# Reading a nanobody interface, substitution by substitution

Our target was a DUF2171 domain-containing protein from Chloroflexota.

The target sequence: MRESNQVMEEKIMVDGRIHLPKPNPAPQEIQRGMKVMSSDGREVGFVAAVIIQKETDSVTHILLGHIPVTPDYRRIPVTLVENVDEDTVFLNIIHQAVDKLAVHQPD

The starting nanobody, numbered sequentially along its chain: QVQLQESGGGLVQAGGSLRLSCAASGNNVSDLVFGWYRQAPGKEREFVAGILARATADADSVKGRFTISRDNAKNTVYLQMNSLKPEDTAVYYCAARRPLSPDAYWGQGTQVTVSS

Folding the sequences together gives this model.
Amino acid sequence: MRESNQVMEEKIMVDGRIHLPKPNPAPQEIQRGMKVMSSDGREVGFVAAVIIQKETDSVTHILLGHIPVTPDYRRIPVTLVENVDEDTVFLNIIHQAVDKLAVHQPD
Amino acid sequence: QVQLQESGGGLVQAGGSLRLSCAASGNNVSDLVFGWYRQAPGKEREFVAGILARATADADSVKGRFTISRDNAKNTVYLQMNSLKPEDTAVYYCAARRPLSPDAYWGQGTQVTVSS
């Protein structure tokens, strides 16, 4: 059940290098086109965009897309990102859990 | 809007190679997600290969034989087709989509005919 007390404004970014807000000092950057891997080693899709909360200018989600393109883009909270290498985002959840994430609602 | 122009089709013997090109022109073409599709007579259009930024994927039926690539400076996407088989005979279509959009722009298609 979604909380409806407050509607936060979001910005969708498709360009550039996006720095993840991590407490670990090692920087992790994501770009559109990076592969997304579940913790059980499945390729679940690709980074299609990044969601930024406007009030804090902080990254909150990755939008998961596919090749070939499908209409549904899943919202992956950045807290589910375990680590990032040059071309890959690694999640800390299994692929079945990815299928339960919310689908992005276009404005 | 976006206009797509395919080229590079033709008649080739089995085992041969062709390179298809898809040139994109119009507004904001650098962010487009591209794909190649094909349609043989009496069959449904099927996905062949796609490219999103540096990421690519291809259909199992062409894996290892076809390679999609992109020249960002020219806004042109290529499909290198090697080890061609008669079953690859089809009209090949280029398609492009805006990020997060289900709507596609389509080219007019280019015929590839592979003789045995």

Every structure and binding outcome here was a computed prediction, not a measurement.

## CDR3 and CDR1

The first mutant carried R97V, in CDR3, where the binder's Arg97 had rested against target Val69. The predicted affinity conferred by R97V far exceeded that of the starting design, and it became the running best. Val97 kept that contact, while binder Val33 picked up target Phe46 and Ile67. A compact, nonpolar side chain probably suited this greasy patch better than a long, charged one.

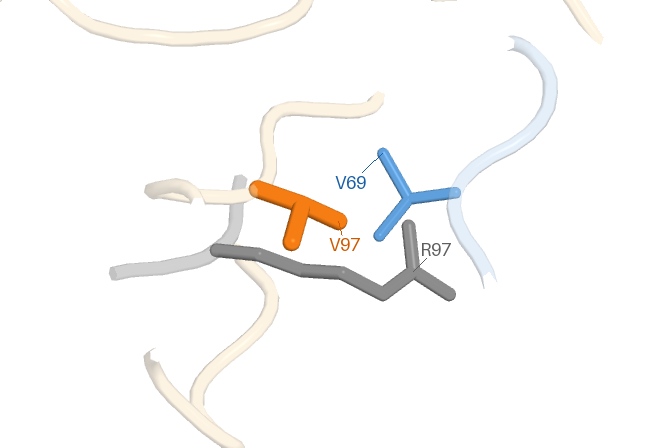
R97V beside target Val69, with the old side chain in gray, the new one in orange and the target in blue. Each close-up shows one of several predicted models, with close polar atoms joined by dashes; some don't hold up in repeat predictions, and the text doesn't count them.

Next came V97M with L100I. Binder Val97 touched target Val69, and binder Leu100 lay against target Leu63 and Tyr73, with a backbone hydrogen bond to the tyrosine. When these substitutions went in, what we saw was steady predicted binding, so the running best stood. Met97 kept Val69, and Ile100 added target Ile12 and Ala48. Both sites apparently accepted another hydrophobic shape, though the extra contacts bought nothing evident.

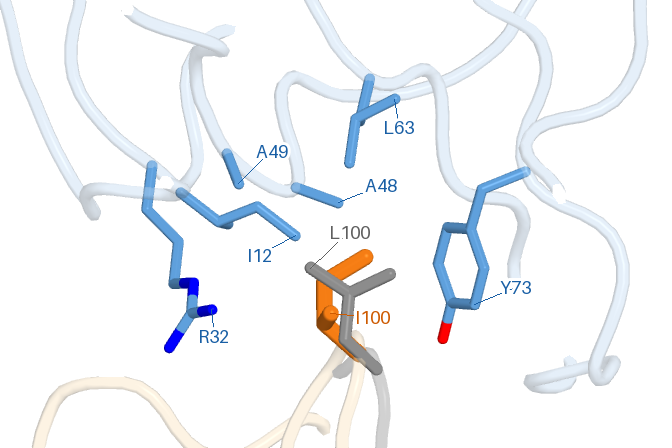
L100I among target Ile12, Ala48, Leu63 and Tyr73.

In CDR1, D31G and V33M arrived together. Binder Asp31 formed a salt bridge with target Arg32, and binder Val33 touched target Phe46, Ile67 and Val69. The pair made modelled binding much weaker. Gly31 only grazed Arg32, while Met33 kept the valine's partners. Losing the salt bridge was a plausible cause, but we could not separate it from glycine's flexibility or methionine's bulk.

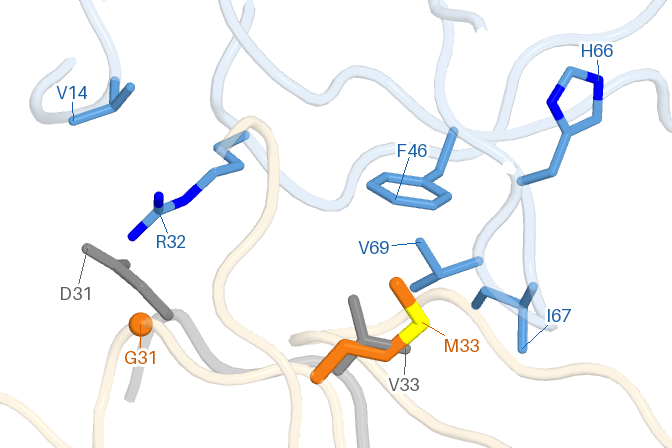
D31G and V33M with target Arg32, Phe46, Ile67 and Val69.

## Where CDR2 and CDR3 met the target's strands

Then we had L52F in CDR2 and P99V in CDR3. Binder Leu52 sat on target Gly33 and Phe46, and binder Pro99 on target Arg32 and Phe46. The computed verdict on this mutant was an improved binder, and both substitutions joined R97V in the running best. Phe52 now also reached Arg32, Val99 added target Ala48, and backbone hydrogen bonds appeared from binder Arg54 to target Gly33 and from binder Thr56 to target Glu43. Fuller packing was the likely reason, though this mutant alone could not apportion the credit.

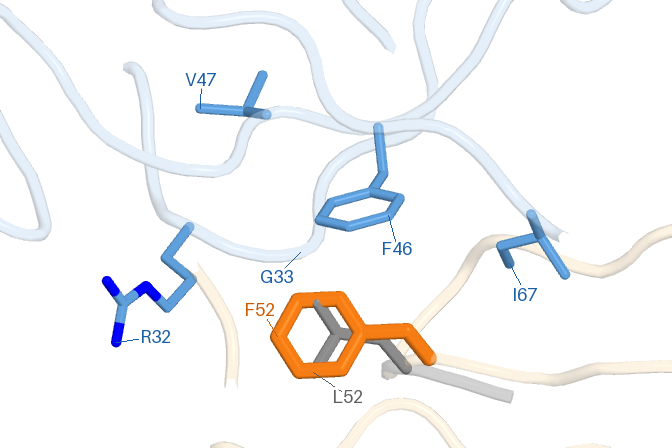
L52F against target Arg32, Gly33 and Phe46.

Another mutant combined R54F and V97W. Besides its backbone bond, binder Arg54 made a salt bridge with target Asp87, while binder Val97 still met target Val69. In the predictions, this variant behaved as a binder equivalent to the running best, and it was not kept. Phe54 gave up the salt bridge but retained the backbone bond and leaned on Asp87; Trp97 stayed on Val69. Both positions seemed to have room for an aromatic ring.

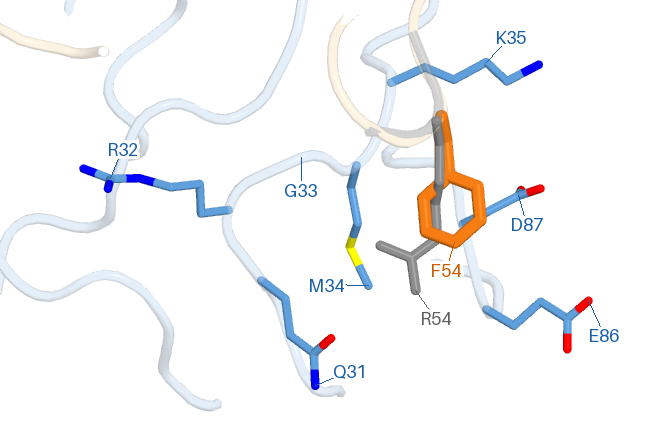
R54F near target Gly33, Lys35 and Asp87.

G50W and R54V both fell in CDR2, where Gly50 just brushed target Ile67 and Arg54 engaged target Gly33 and Asp87. The predicted affinity conferred by this pair trailed far behind that of the running best. The nanobody could not be placed reliably on the target, so we had no new contacts to read. Perhaps tryptophan could not fit where glycine had been, though the valine may have contributed.

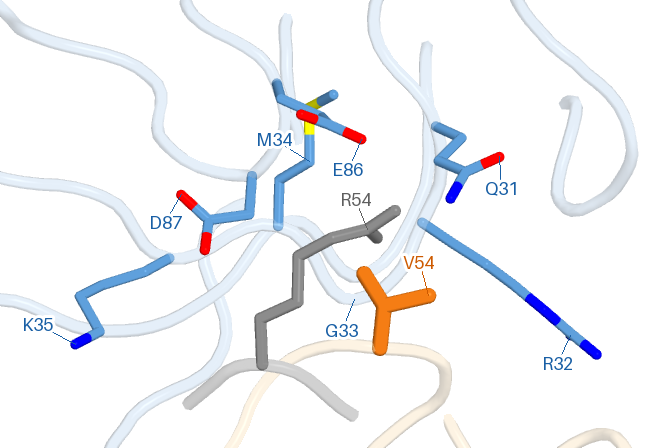
R54V with target Gly33, Glu86 and Asp87.

Back in CDR3, L100D replaced the leucine that nestled among target Ala48, Leu63 and Tyr73. With this substitution, what we saw was much looser modelled binding. Asp100 kept Leu63 and found a hydrogen bond to target His104, but lost Ala48 and Tyr73, backbone bond included. One new polar contact probably could not repay the cost of putting a charge on a hydrophobic surface.

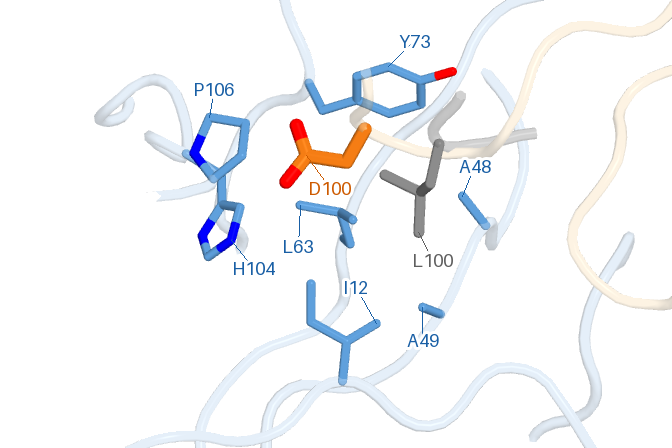
L100D with target Ala48, Leu63, Tyr73 and His104.

## Around target Arg32, Phe46 and Ile67

F52L restored the original leucine in place of the ring that covered target Arg32, Gly33 and Phe46. It made predicted binding much weaker. Leu52 held Arg32 and Phe46 but let go of Gly33, and binder Thr56 lost its bond to target Glu43. Notice that binder Val99 was still present, so this mutant isolated the value of Phe52. A flat ring presumably covered the surface over a glycine better than a branched chain could.

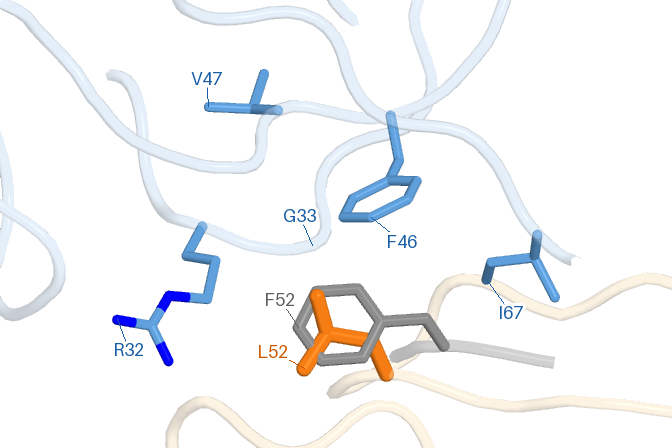
F52L facing target Arg32, Gly33 and Phe46.

D31E and F52E changed two binder residues bordering target Arg32: the aspartate that paired with its charge and the phenylalanine that lay against it. The computed verdict was a severely impaired binder. Glu52 formed a salt bridge with Arg32 but left target Gly33, while Glu31 lost its own bridge and came near the like charge of target Asp15. Repulsion and the missing ring may both have mattered.

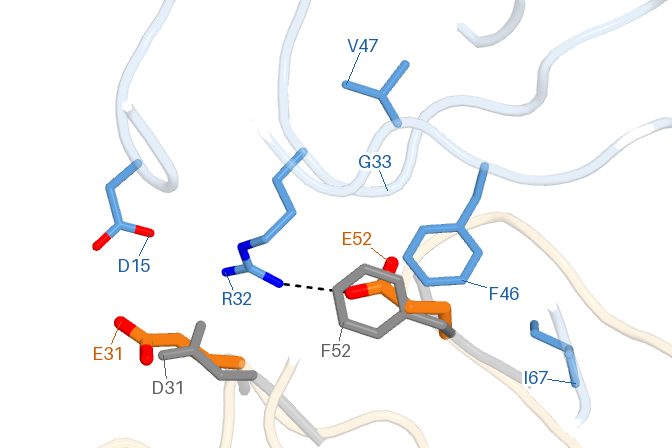
D31E and F52E with target Asp15, Arg32, Gly33 and Phe46.

F52I came with V99S. Binder Phe52 and Val99 shared target Arg32 and Phe46, with the ring also on target Gly33 and the valine on target Ala48. This variant behaved, in the model, as a badly compromised binder. Ile52 missed Gly33, just as leucine had, and Ser99 made only glancing contacts. The likely explanation was thinner hydrophobic cover from both loops at once.

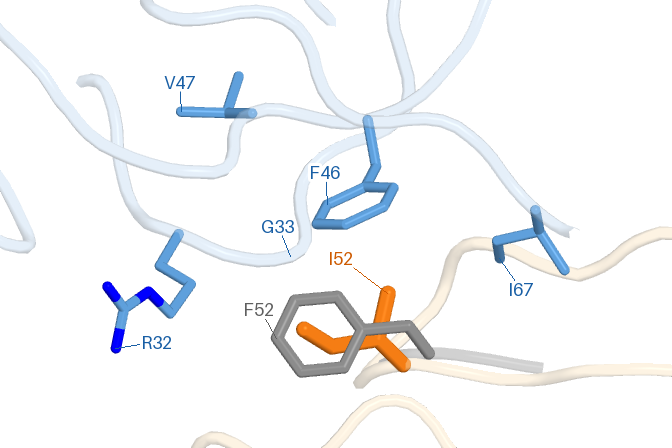
F52I beside target Arg32, Gly33 and Phe46.

G50D gave a side chain to the binder glycine that had skimmed target Ile67. The expected affinity conferred by G50D fell far short of that of the running best. Asp50 touched target Ile67 and Pro68 and hydrogen-bonded to the backbone of target Val69, but the binder's Val33 and framework Phe47 both lost Ile67. The aspartate seemed to intrude on existing packing. Taken with the tryptophan mutant, this suggested little spare room at position 50.

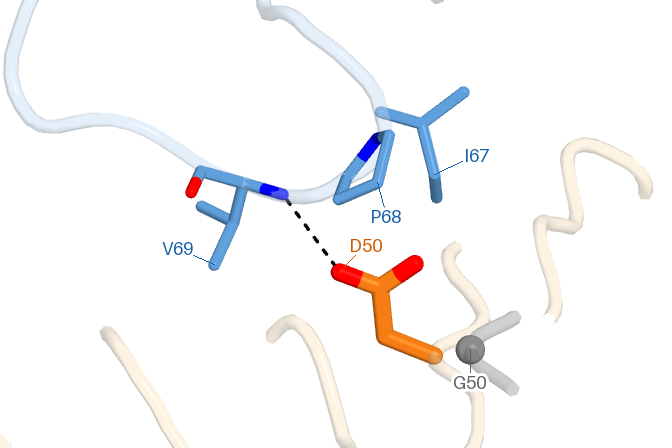
G50D next to target Ile67, Pro68 and Val69.

F52N put a small amide where the binder's ring had spanned target Arg32, Gly33 and Phe46. Once it was introduced, we saw far looser predicted binding. Asn52 scarcely reached the target, and its neighbors shifted: binder Ala53 left Gly33, and binder Arg54 lost its backbone bond there, though it gained a hydrogen bond to target Gln31. Asparagine was probably too short and polar to stand in for the ring.

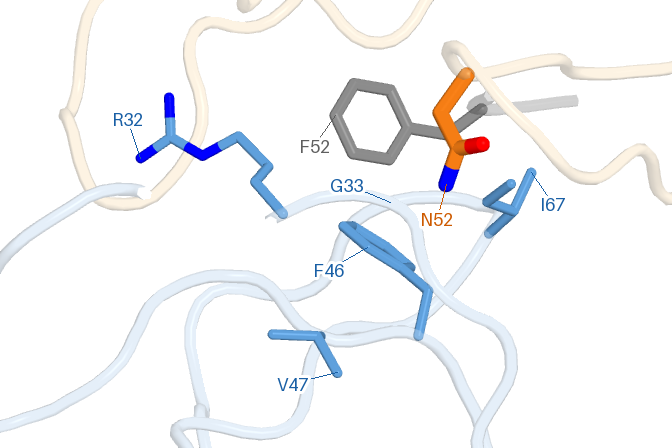
F52N with target Gly33, Phe46 and Ile67.

One residue along, A53N altered a binder alanine that rested on target Gly33. It made modelled binding essentially no different, and the alanine stayed. Asn53 kept the same contact, so this position apparently tolerated a polar group. The backbone bond from binder Arg54 to Gly33 disappeared, which cautioned us against blaming that bond alone for other outcomes.

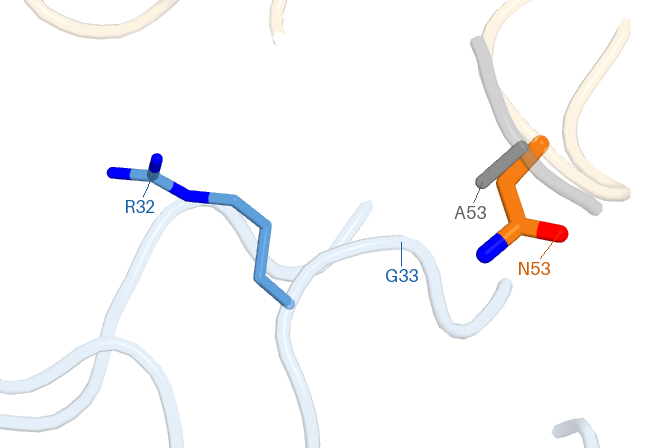
A53N beside target Arg32 and Gly33.

## CDR3 and the surface near target Tyr73

P102D and D103T lay farther along CDR3, where neither original residue had a lasting contact with the target. The predicted verdict was an impaired binder. Neither new residue made a lasting contact either, although binder Leu100 slipped off target Ala48. Direct contacts did not explain this result; removing a proline and moving a charge might have reshaped the loop.

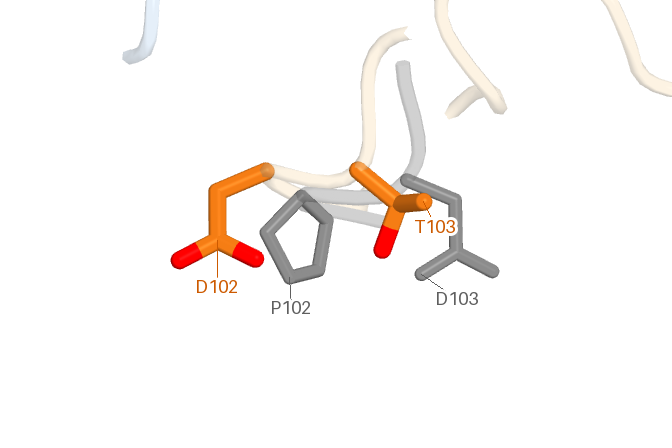
P102D and D103T, with no target residue close enough to be drawn.

L100V shortened the binder side chain that reached target Ala48, Leu63 and Tyr73. The variant behaved as a compromised binder in the predictions. Val100 retained Leu63, Tyr73 and the backbone bond, but no longer touched Ala48, and two backbone bonds from CDR2 were lost. Since isoleucine had been tolerated in a paired mutant, reach seemed to matter here more than branching.

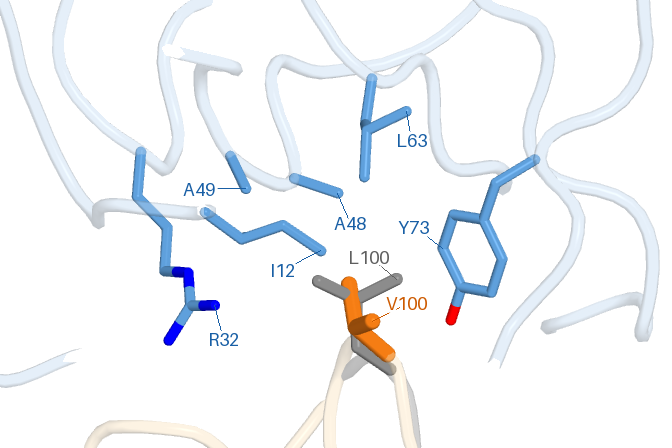
L100V among target Ala48, Leu63 and Tyr73.

L100V then appeared with A53I, changing both that leucine and the binder alanine on target Gly33. The computed affinity conferred by the pair trailed that of the running best. Ile53 added contact with target Arg32, while Val100 held only target Tyr73. Because L100V had fared similarly alone, the shorter side chain was the likely cause, and Ile53 did not make up for it.

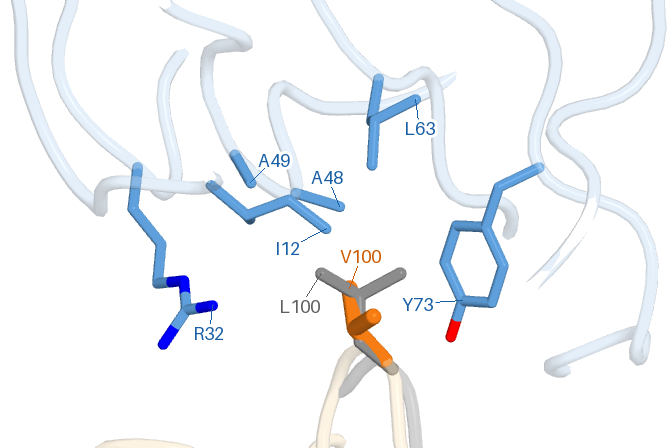
L100V from the paired mutant, with target Ala48, Leu63 and Tyr73.

V99Q replaced the binder valine that sat against target Arg32, Phe46 and Ala48. With glutamine introduced, what we saw was looser predicted binding. Gln99 kept Phe46 and Ala48 but lost Arg32, and the backbone bonds from binder Arg54 and Thr56 went as well. A flexible, polar side chain probably suited this largely nonpolar spot less well, a reading that also fitted the serine mutant.

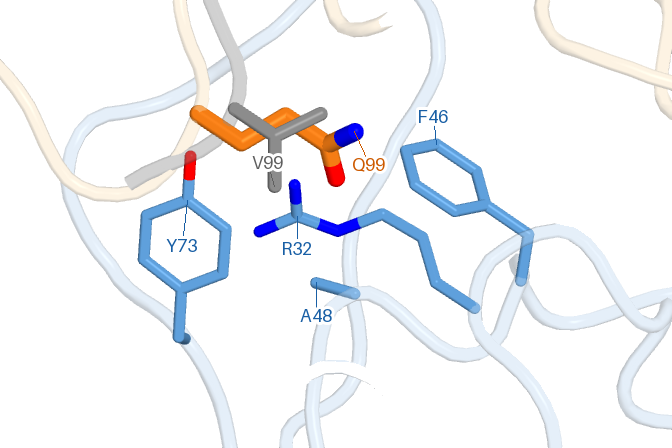
V99Q with target Arg32, Phe46 and Ala48.

## CDR2 beside target Asp87 and Glu43

R54K kept the positive charge of the binder arginine that paired with target Asp87. It made expected binding about the same, so the running best was unchanged. Lys54 still touched Asp87 and bonded through its backbone to target Gly33, but formed no salt bridge. Together with the Phe54 mutant, this suggested that the bridge contributed little, as is common for charge pairs exposed to water.

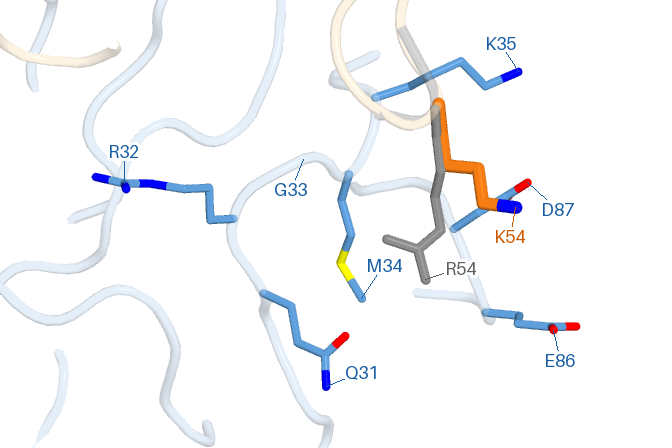
R54K near target Gly33, Glu86 and Asp87.

A55K lengthened a binder alanine that only lightly touched its target neighbors, among them Lys35, Glu43 and Phe46. The computed verdict was an impaired binder. Lys55 gained a salt bridge to Glu43 and lay along target Lys35, Gly45, Phe46 and Ile67. Meanwhile, binder Val33 lost Phe46, and binder Arg54 lost its backbone bond and its packing against target Asp87. Making room for lysine may have disturbed more than the new contacts repaid.

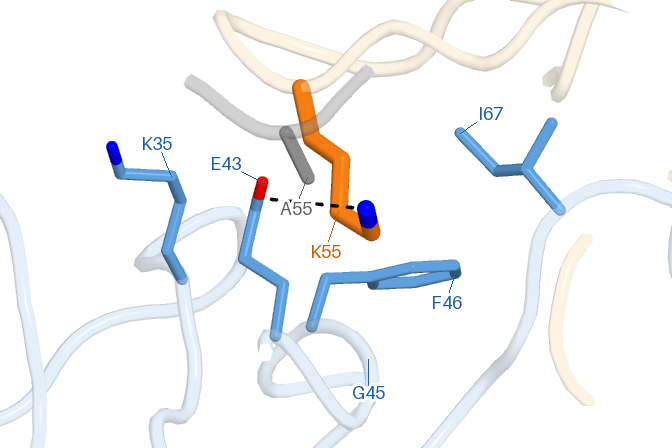
A55K among target Lys35, Glu43, Gly45, Phe46 and Ile67.

## The interface as a whole

The overall best design carried L52F, R97V and P99V. Its interface was modelled with confidence, and its predicted binding was far stronger than that of the starting nanobody.

Its sequence: QVQLQESGGGLVQAGGSLRLSCAASGNNVSDLVFGWYRQAPGKEREFVAGIFARATADADSVKGRFTISRDNAKNTVYLQMNSLKPEDTAVYYCAAVRVLSPDAYWGQGTQVTVSS

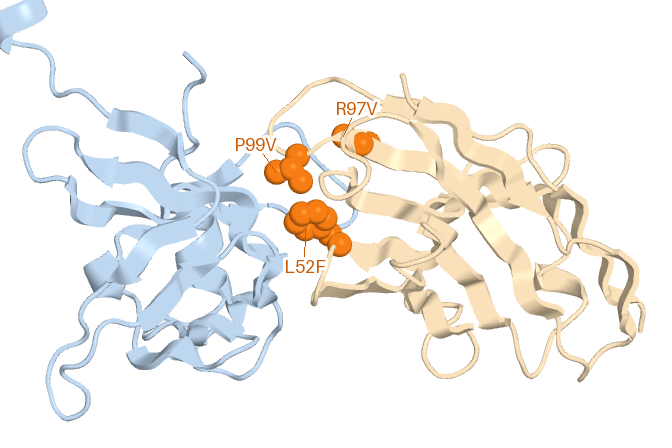
The whole final complex, with the target in pale blue, the binder in pale orange and the side chains changed by L52F, R97V and P99V as orange spheres.

So what did this target want from a binder? The predictions favored well-fitted hydrophobic packing. On the binder, that meant phenylalanine at 52, over target Arg32, Gly33 and Phe46, and a nonpolar residue at 97, against target Val69, where valine sufficed. It meant leucine, or possibly isoleucine, at 100 to reach target Ala48, Leu63 and Tyr73, and a compact nonpolar residue such as valine at 99. Binder Val33 and Phe47 covered the target loop from Ile67 to Val69. Binder Asp31, paired with target Arg32, looked worth keeping, although it was never changed alone, while positions 53 and 54 allowed more variety.

The predictions argued against arginine at 97, a shorter or acidic side chain at 100, polar residues at 99 and any loss of the ring at 52. They also favored leaving the binder's Gly50 and Ala55 small and its Pro102 and Asp103 in place. A new hydrogen bond or salt bridge did not pay off in these models when it came at the expense of the packing around it.